# Mutating an antibody Fv against a Flavobacteriales DUF4288 protein

The starting design was a 223-residue antibody Fv with no reliably predicted position on its target, a DUF4288 domain-containing protein from Flavobacteriales. All structures and binding changes here came from computation, and none was measured at the bench.

Target sequence: MTTDLKNNIMKKYFGIVLLRTKNETTNNCSFEETYLSIKSQNIDEARTVLEEYGKSCETTYKNQNEDVIVVNFEKIIDVNEFLREETQEKYQELYSRNFQDIESYSKFEKLYSQ

Starting design: VH: DVQLQESGPGLVKPSQSLSLTCSVTGYSITRYGNWNWIRQFPGNKLEWMGYIAYKGNTYYNPSLKNRVSITRDTSKNQFFLKLNSVTAEDTARYYCTRQGLRITYWGQGTLVTVSA VL: DIVMTQSQKFMSTSVGDRVSITCKASQNVENMLAWYQQKPGQSPKLLIYSASNRATGVPDRFTGSGSGTDFTLTINNMKSEDLADYFCQQKWLGQYTFGAGTKLELK

This is the structural model for those sequences.
Amino acid sequence: MTTDLKNNIMKKYFGIVLLRTKNETTNNCSFEETYLSIKSQNIDEARTVLEEYGKSCETTYKNQNEDVIVVNFEKIIDVNEFLREETQEKYQELYSRNFQDIESYSKFEKLYSQ
Amino acid sequence: DVQLQESGPGLVKPSQSLSLTCSVTGYSITRYGNWNWIRQFPGNKLEWMGYIAYKGNTYYNPSLKNRVSITRDTSKNQFFLKLNSVTAEDTARYYCTRQGLRITYWGQGTLVTVSA
Amino acid sequence: DIVMTQSQKFMSTSVGDRVSITCKASQNVENMLAWYQQKPGQSPKLLIYSASNRATGVPDRFTGSGSGTDFTLTINNMKSEDLADYFCQQKWLGQYTFGAGTKLELK
């Protein structure tokens, strides 16, 4: 078997990127997590694809008030293989995170700690 | 892979309107970025004509403001250039492009000649 | 309106030379300056973004420097495949204004 045949097997990965939007005129900032399904041969390729996506989102433009807007790629939040293959059931588990205690979760998710 | 392809008439008569289509594959024009028309004149000078941003807002080169409009059809993932009242000085190679900060994508460009 | 000026239309050079191409903005564009390379029959290719960062796949002999109004693209150890037109472009003010270009030729 050639390496090419083994490398044609595609898996599904779940990826999360963080993007920052800054209004350079008002100095207001906002952040957005974008969740993606990625098809790739392995997790390292999936991470590369996810990074290229984040970089491709970077842009500048003027909004309707003619404020200068800058969108930047901050970082990859997570990438993992899909938990389950697609099923015909009513719901499908795509992604999950595990935290060993509530304090670790609270550091991660501020809404819970408030 | 993101690909952009220009289409439209290669010959336009003076005083008429030039209309071009950019067909985009591999990326939704409603996701982050802006979608531009840039033209290159004989002699290789580049001129930015305007863009339609992913949120649908437009911004045009002031030197072309009254003649240019850029629109889109998100269901077909296409965006369009209309340039009114053309003259021979509008003869150029027209590119559609996605202009990011560190990643850009260009079509191969289409030659438009304005001649009687 | 912002004007981007490349004062040299043509530059004659030899393989192995160090070449510097300049671009001047009529007003402050921060570091939002890009450099493009264009070879005959091709669309422009991004070389440098944000004044000094190389785009993916660009050899390290290409360096960008400057900020504000004065910018330089430097090619160290010039190679025959570097013969091309070079354009600066500002992306700061919502107008993506280009310089007129500099054509690099062999002596």

Numbering runs sequentially along each chain. Binder residues are marked VH or VL, and unmarked residues belong to the target. Each round was built on, and compared with, the best design up to that point, called the working design.

## CDR-H3 and CDR-H1

Round 1 changed VH L to H at position 101, in CDR-H3, and predicted binding improved. The Fv now had a defined pose, with VH H101 lying against E58 and T59. It formed a backbone-to-backbone hydrogen bond with E58 and also bonded to the T59 backbone and to both backbone and side chain of T60. A polar side chain probably suited this stretch better than leucine, whose side chain cannot hydrogen-bond. The mutation was kept.

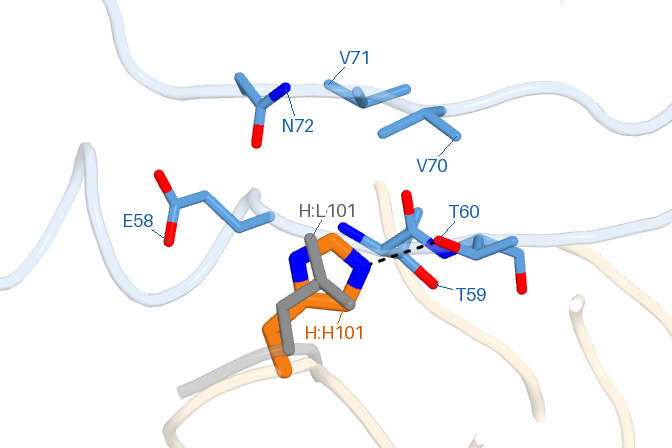
VH L to H at position 101, with the old side chain gray, the new one orange and target residues, including E58, T59 and T60, blue. Dashes in these pictures mark polar contacts in a single prediction; only those that persist from model to model count as bonds in the text.

With VH Y to H at position 32 and VH G to D at position 100 in place, round 2 was predicted to bind more strongly than the working design. In CDR-H1, VH Y32 had touched L19, E32, C57 and V71 and hydrogen-bonded to E32, whereas histidine retained only C57. In CDR-H3, the glycine had merely grazed E58, while aspartate packed against T59 and hydrogen-bonded to it.

Elsewhere, VH R31 traded a hydrogen bond to Y53 for a salt bridge with E32, and VL Q95 gained a bond to K62. VH Y54 left Y61, and VH H101 lost its bond to the T59 backbone. Neither mutation was tested alone, and both were carried forward.

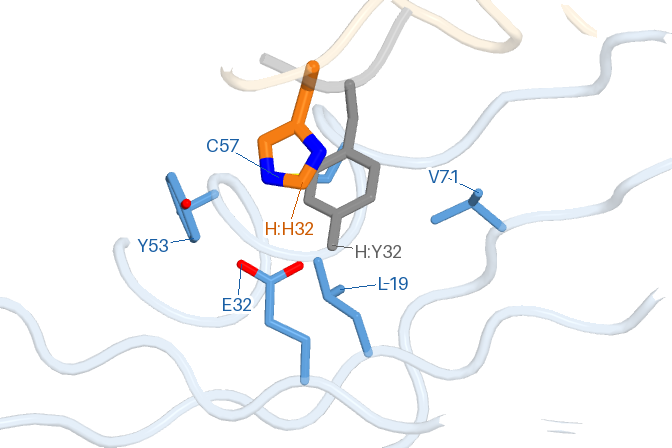
VH Y to H at position 32, with target L19, E32, Y53, C57 and V71.

## CDR-H2 and the surrounding loops

Carrying VH Y to L at position 51, the round 3 binder was expected to attach far less firmly. This CDR-H2 tyrosine had rested against Y61 and hydrogen-bonded to the K62 backbone. With leucine, which has neither ring nor hydroxyl, the Fv could no longer be placed with confidence. The tyrosine stayed.

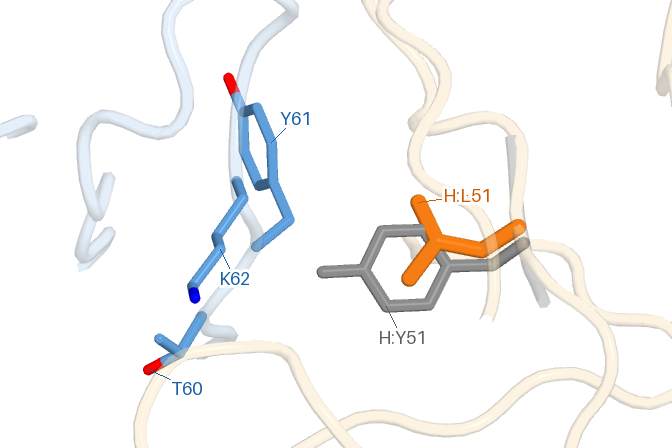
VH Y to L at position 51, with target T60, Y61 and K62.

In round 4, the variant with VH Y to V at position 51 and VH R to M at position 102 was modelled as binding far less tightly. No dependable pose emerged, and the pair was dropped. VH R102 had lain against K55, putting like charges close together, so methionine might have eased some repulsion. Its own effect could not be separated out, and round 3 suggested that losing the tyrosine was enough to explain the result.

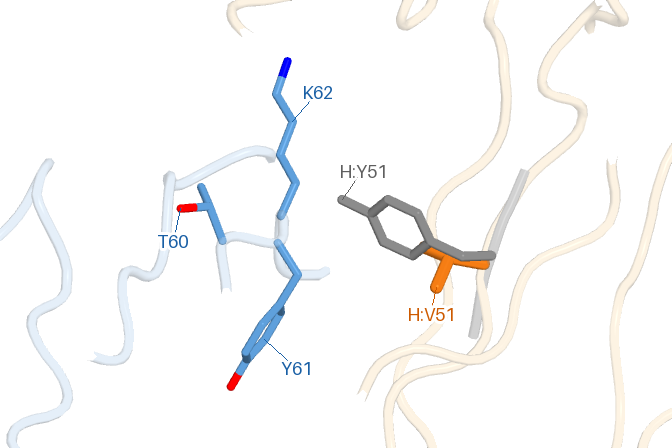
VH Y to V at position 51, laid onto the earlier design's pose, with target T60, Y61 and K62.

Round 5 changed VL Y to M at position 96, in CDR-L3, and predicted binding was impaired. The tyrosine had only brushed T60, and methionine made no consistent contact. VH H32 gained L19 and a bond to E32, and VH Y54 regained Y61, but VH Y59 lost E66, VH D100 its bond to T59, and VH I103 its contact with S56. The ring may have supported the neighbouring VH loops, and it was retained.

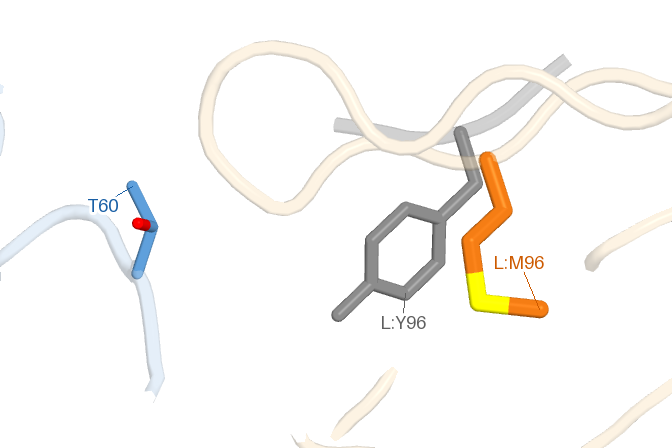
VL Y to M at position 96, with target T60.

With VH Y to F at position 59 in round 6, computed binding was weaker than for the working design. Phenylalanine still lay against K62 and E66, and VH H32 picked up L19, but the tyrosine's hydrogen bond to K62 was gone. Because these side chains differ only by a hydroxyl, losing that bond was the likeliest cause. The mutation was discarded.

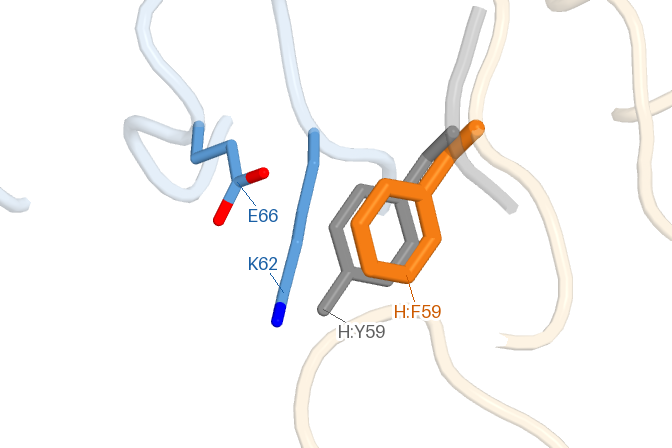
VH Y to F at position 59, with target K62 and E66.

Carrying VH N to M at position 34, in CDR-H1, the round 7 binder was predicted to hold less firmly. Asparagine had hydrogen-bonded to T59 and the T60 backbone. Methionine instead leaned on T59 and Y61, and VL Q95 lost its bond to K62. The added packing apparently did not repay the lost polar contacts, so asparagine stayed.

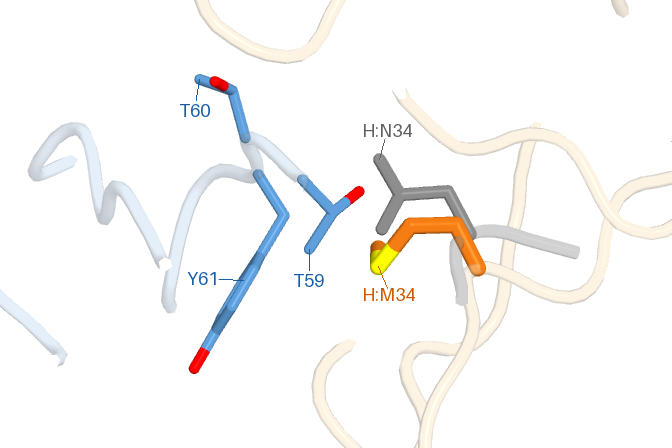
VH N to M at position 34, with target T59, T60 and Y61.

In round 8, the complex with VH Y to W at position 51 was modelled as far less tight. The Fv again lacked a credible pose, and the mutation was rejected. Being aromatic was evidently insufficient. Tryptophan is bulkier and places its hydrogen-bond donor differently, so it probably could not fit against Y61 while reaching the K62 backbone as tyrosine had.

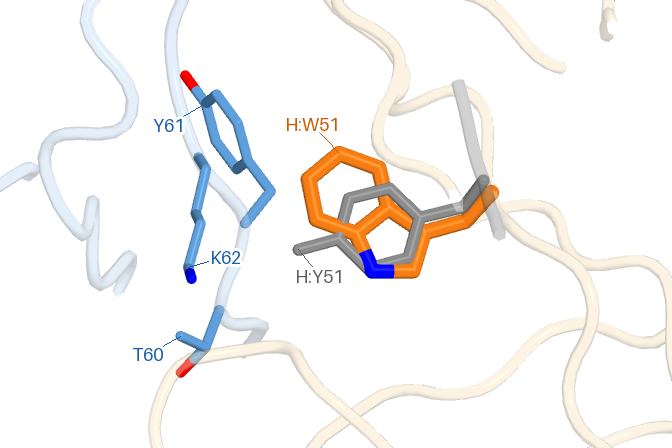
VH Y to W at position 51, with target T60, Y61 and K62.

## The VH loops along target K55 to Q64

Round 9 changed VH D to N at position 100, and predicted binding was enhanced. Asparagine preserved the hydrogen bond to T59 and added one to the S56 backbone. Its amide can donate to a backbone carbonyl, which a charged aspartate side chain cannot, and shedding a negative charge near E58 may also have helped. VH H32 gained L19 and a bond to E32, and VH Y54 returned to Y61, although VL Q95 lost its bond to K62. This became the working design.

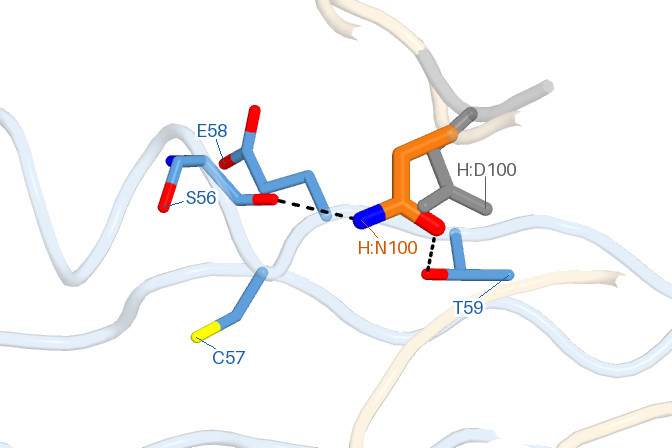
VH D to N at position 100, with target S56, C57, E58 and T59.

With VH N to L at position 34 and VH N to D at position 57, predicted binding in round 10 was about the same. Leucine, like methionine earlier, exchanged the T60 backbone bond for packing against T59 and Y61. At VH position 57, in CDR-H2, contact shifted from Y61 and N63 to N63 and Q64.

New hydrogen bonds joined the VH T58 backbone to Q64 and VH Y59 to E66, and VH H101 settled against T60. Meanwhile, VH K55 left Y61 and VL Q95 left K62. Gains and losses may have cancelled, and the pair was not adopted.

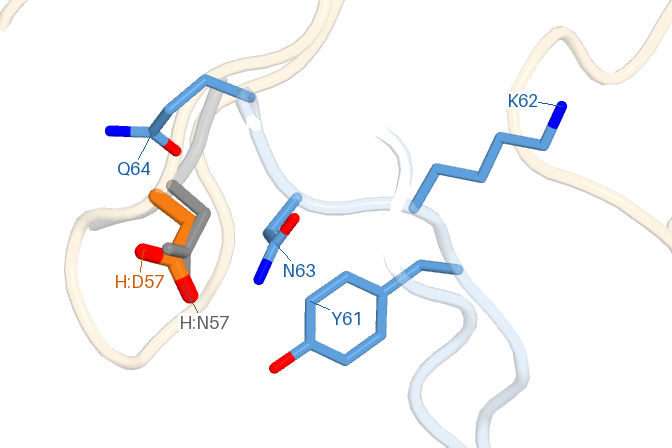
VH N to D at position 57, with target Y61, K62, N63 and Q64.

Carrying VH H to N at position 101, the round 11 binder was expected to attach about as firmly as before. Asparagine kept the backbone pairing with E58, the packing against E58 and T59, and the bond to the T60 backbone, but missed the T60 side chain. The VH G33 backbone gained a bond to T59, while VH Y54 lost Y61 and VL Q95 lost K62. Either polar residue seemed able to serve here, and histidine remained.

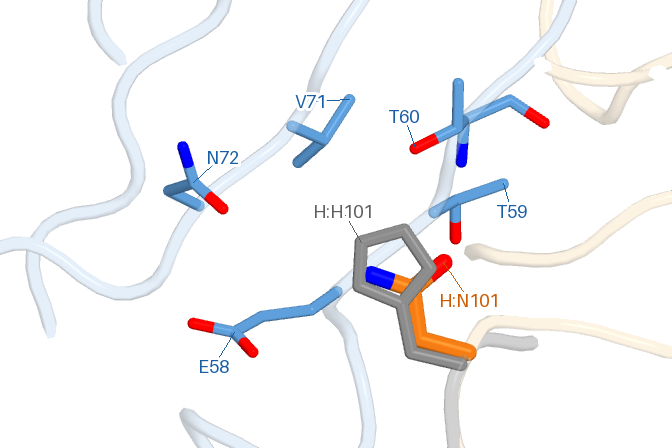
VH H to N at position 101, with target E58, T59, T60, V71 and N72.

In round 12, the variant with VH I to L at position 103 was modelled as binding about as tightly as the working design. Both isomers rested against S56, suggesting that this CDR-H3 contact tolerated different branching at the same size. Isoleucine was kept.

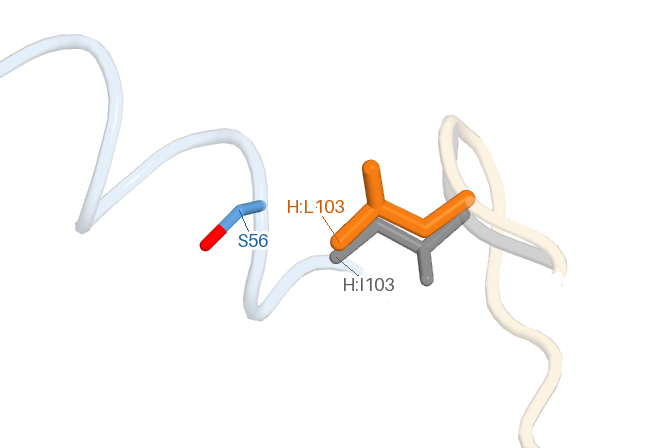
VH I to L at position 103, with target S56.

Round 13 changed VH T to A at position 58 and VH I to V at position 103, and predicted binding fell. Valine still reached S56, while alanine gave up the threonine's faint contact with K62. Packing was also lost between VH N57 and Y61, VH Y59 and E66, and VL L93 and V68. The losses on either side of the alanine hinted at a shifted CDR-H2, but the smaller valine could also have contributed. Both were dropped.

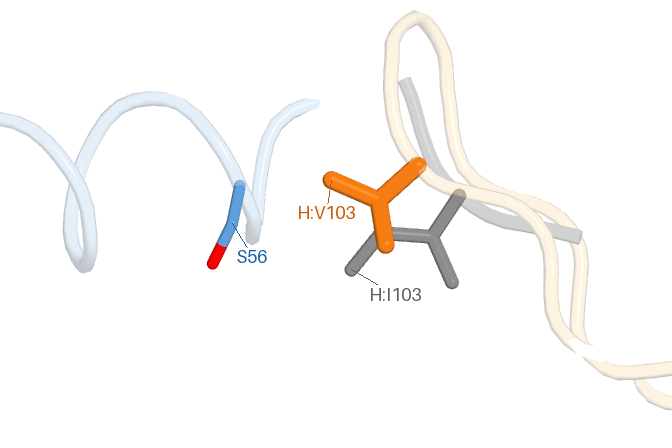
VH I to V at position 103, with target S56.

## Around target E32, S56, N63 and V68

With VH R to F at position 31, computed binding in round 14 was essentially unchanged. Arginine had formed a salt bridge with E32 and a hydrogen bond to T34. Phenylalanine found no lasting partner, and VL Q95 slipped off K62. The contacts alone did not explain why this cost so little, although exposed salt bridges often add little net stability. Arginine stayed.

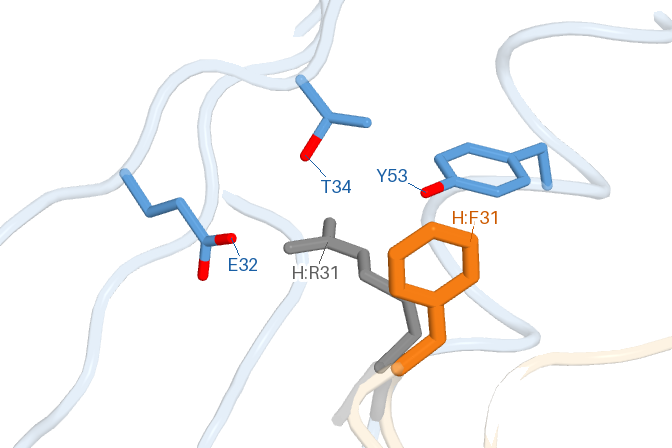
VH R to F at position 31, with target E32, T34 and Y53.

Carrying VH N to R at position 100, the round 15 binder was predicted to attach far less firmly. Asparagine had bonded to the S56 backbone and T59, whereas arginine left the Fv without a convincing pose. Glycine, aspartate and asparagine had all been accommodated, so arginine was probably too long, or its charge was unwelcome near K55. It was rejected.

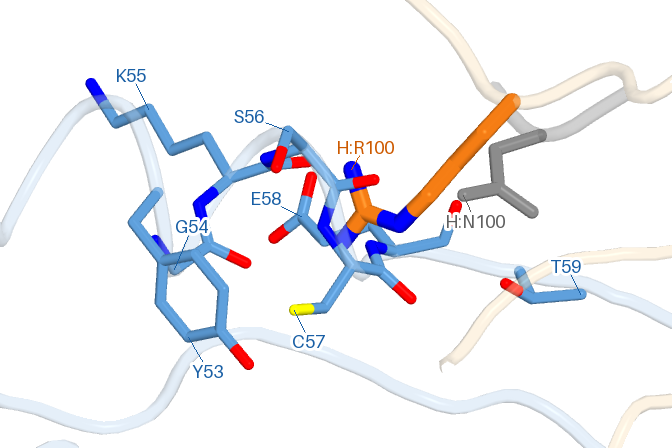
VH N to R at position 100, laid onto the earlier design's pose, with target Y53 through T59.

In round 16, the complex with VH N to D at position 57 and VL L to R at position 93 was modelled as tighter than that of the working design. VH D57 still touched Y61 and N63, and VL R93, in CDR-L3, still lay against V68, plausibly through its aliphatic stem. The VH G33 backbone gained a bond to T59, while VH K55 and VL Q95 lost their packing against Y61 and K62, respectively. These shifts did not clearly explain the gain, and neither mutation was ever tested alone. Both were kept.

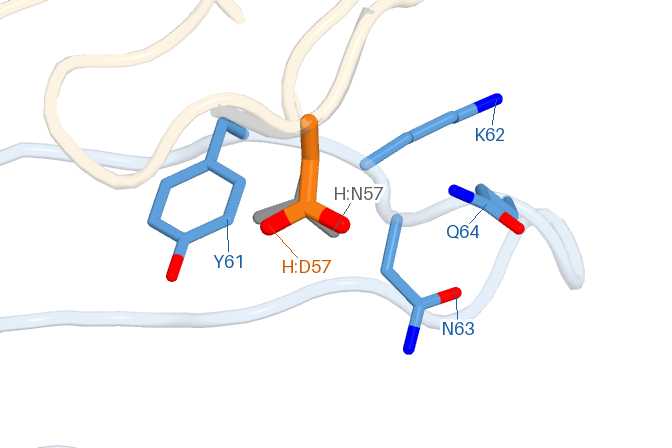
VH N to D at position 57, beside target Y61, K62, N63 and Q64.

## The whole interface

The round 16 design was the best overall. Its predicted binding was far better than the starting design's, although confidence in the modelled interface was only moderate. It carried VH Y to H at position 32, N to D at position 57, G to N at position 100 and L to H at position 101, plus VL L to R at position 93.

Final design: VH: DVQLQESGPGLVKPSQSLSLTCSVTGYSITRHGNWNWIRQFPGNKLEWMGYIAYKGDTYYNPSLKNRVSITRDTSKNQFFLKLNSVTAEDTARYYCTRQNHRITYWGQGTLVTVSA VL: DIVMTQSQKFMSTSVGDRVSITCKASQNVENMLAWYQQKPGQSPKLLIYSASNRATGVPDRFTGSGSGTDFTLTINNMKSEDLADYFCQQKWRGQYTFGAGTKLELK

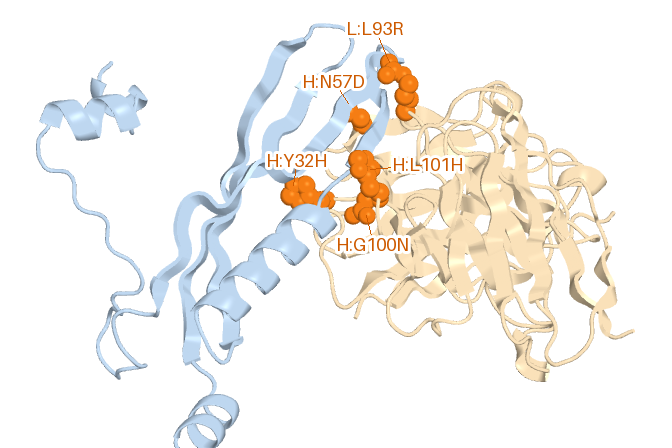
The final complex, with the target pale blue, the binder pale orange and side chains that differ from the start as orange spheres.

The predictions favored a binder that followed the target from S56 to K62, hydrogen-bonding to its backbone and packing around Y61. In CDR-H3, that meant a compact neutral amide at VH 100 and a polar histidine or asparagine at VH 101, with either isoleucine or leucine at VH 103. In CDR-H2, it meant tyrosine at VH 51 and VH 59, both bonding to K62. Asparagine at VH 34 and tyrosine at VL 96 were each preferred to methionine, while the VH R31 salt bridge appeared dispensable. VH H32, VH D57 and VL R93 were supported only as parts of paired mutations.

The predictions argued against removing the VH Y59 hydroxyl or shrinking VH 58 and VH 103 together, and most strongly against replacing VH Y51 or putting arginine at VH 100.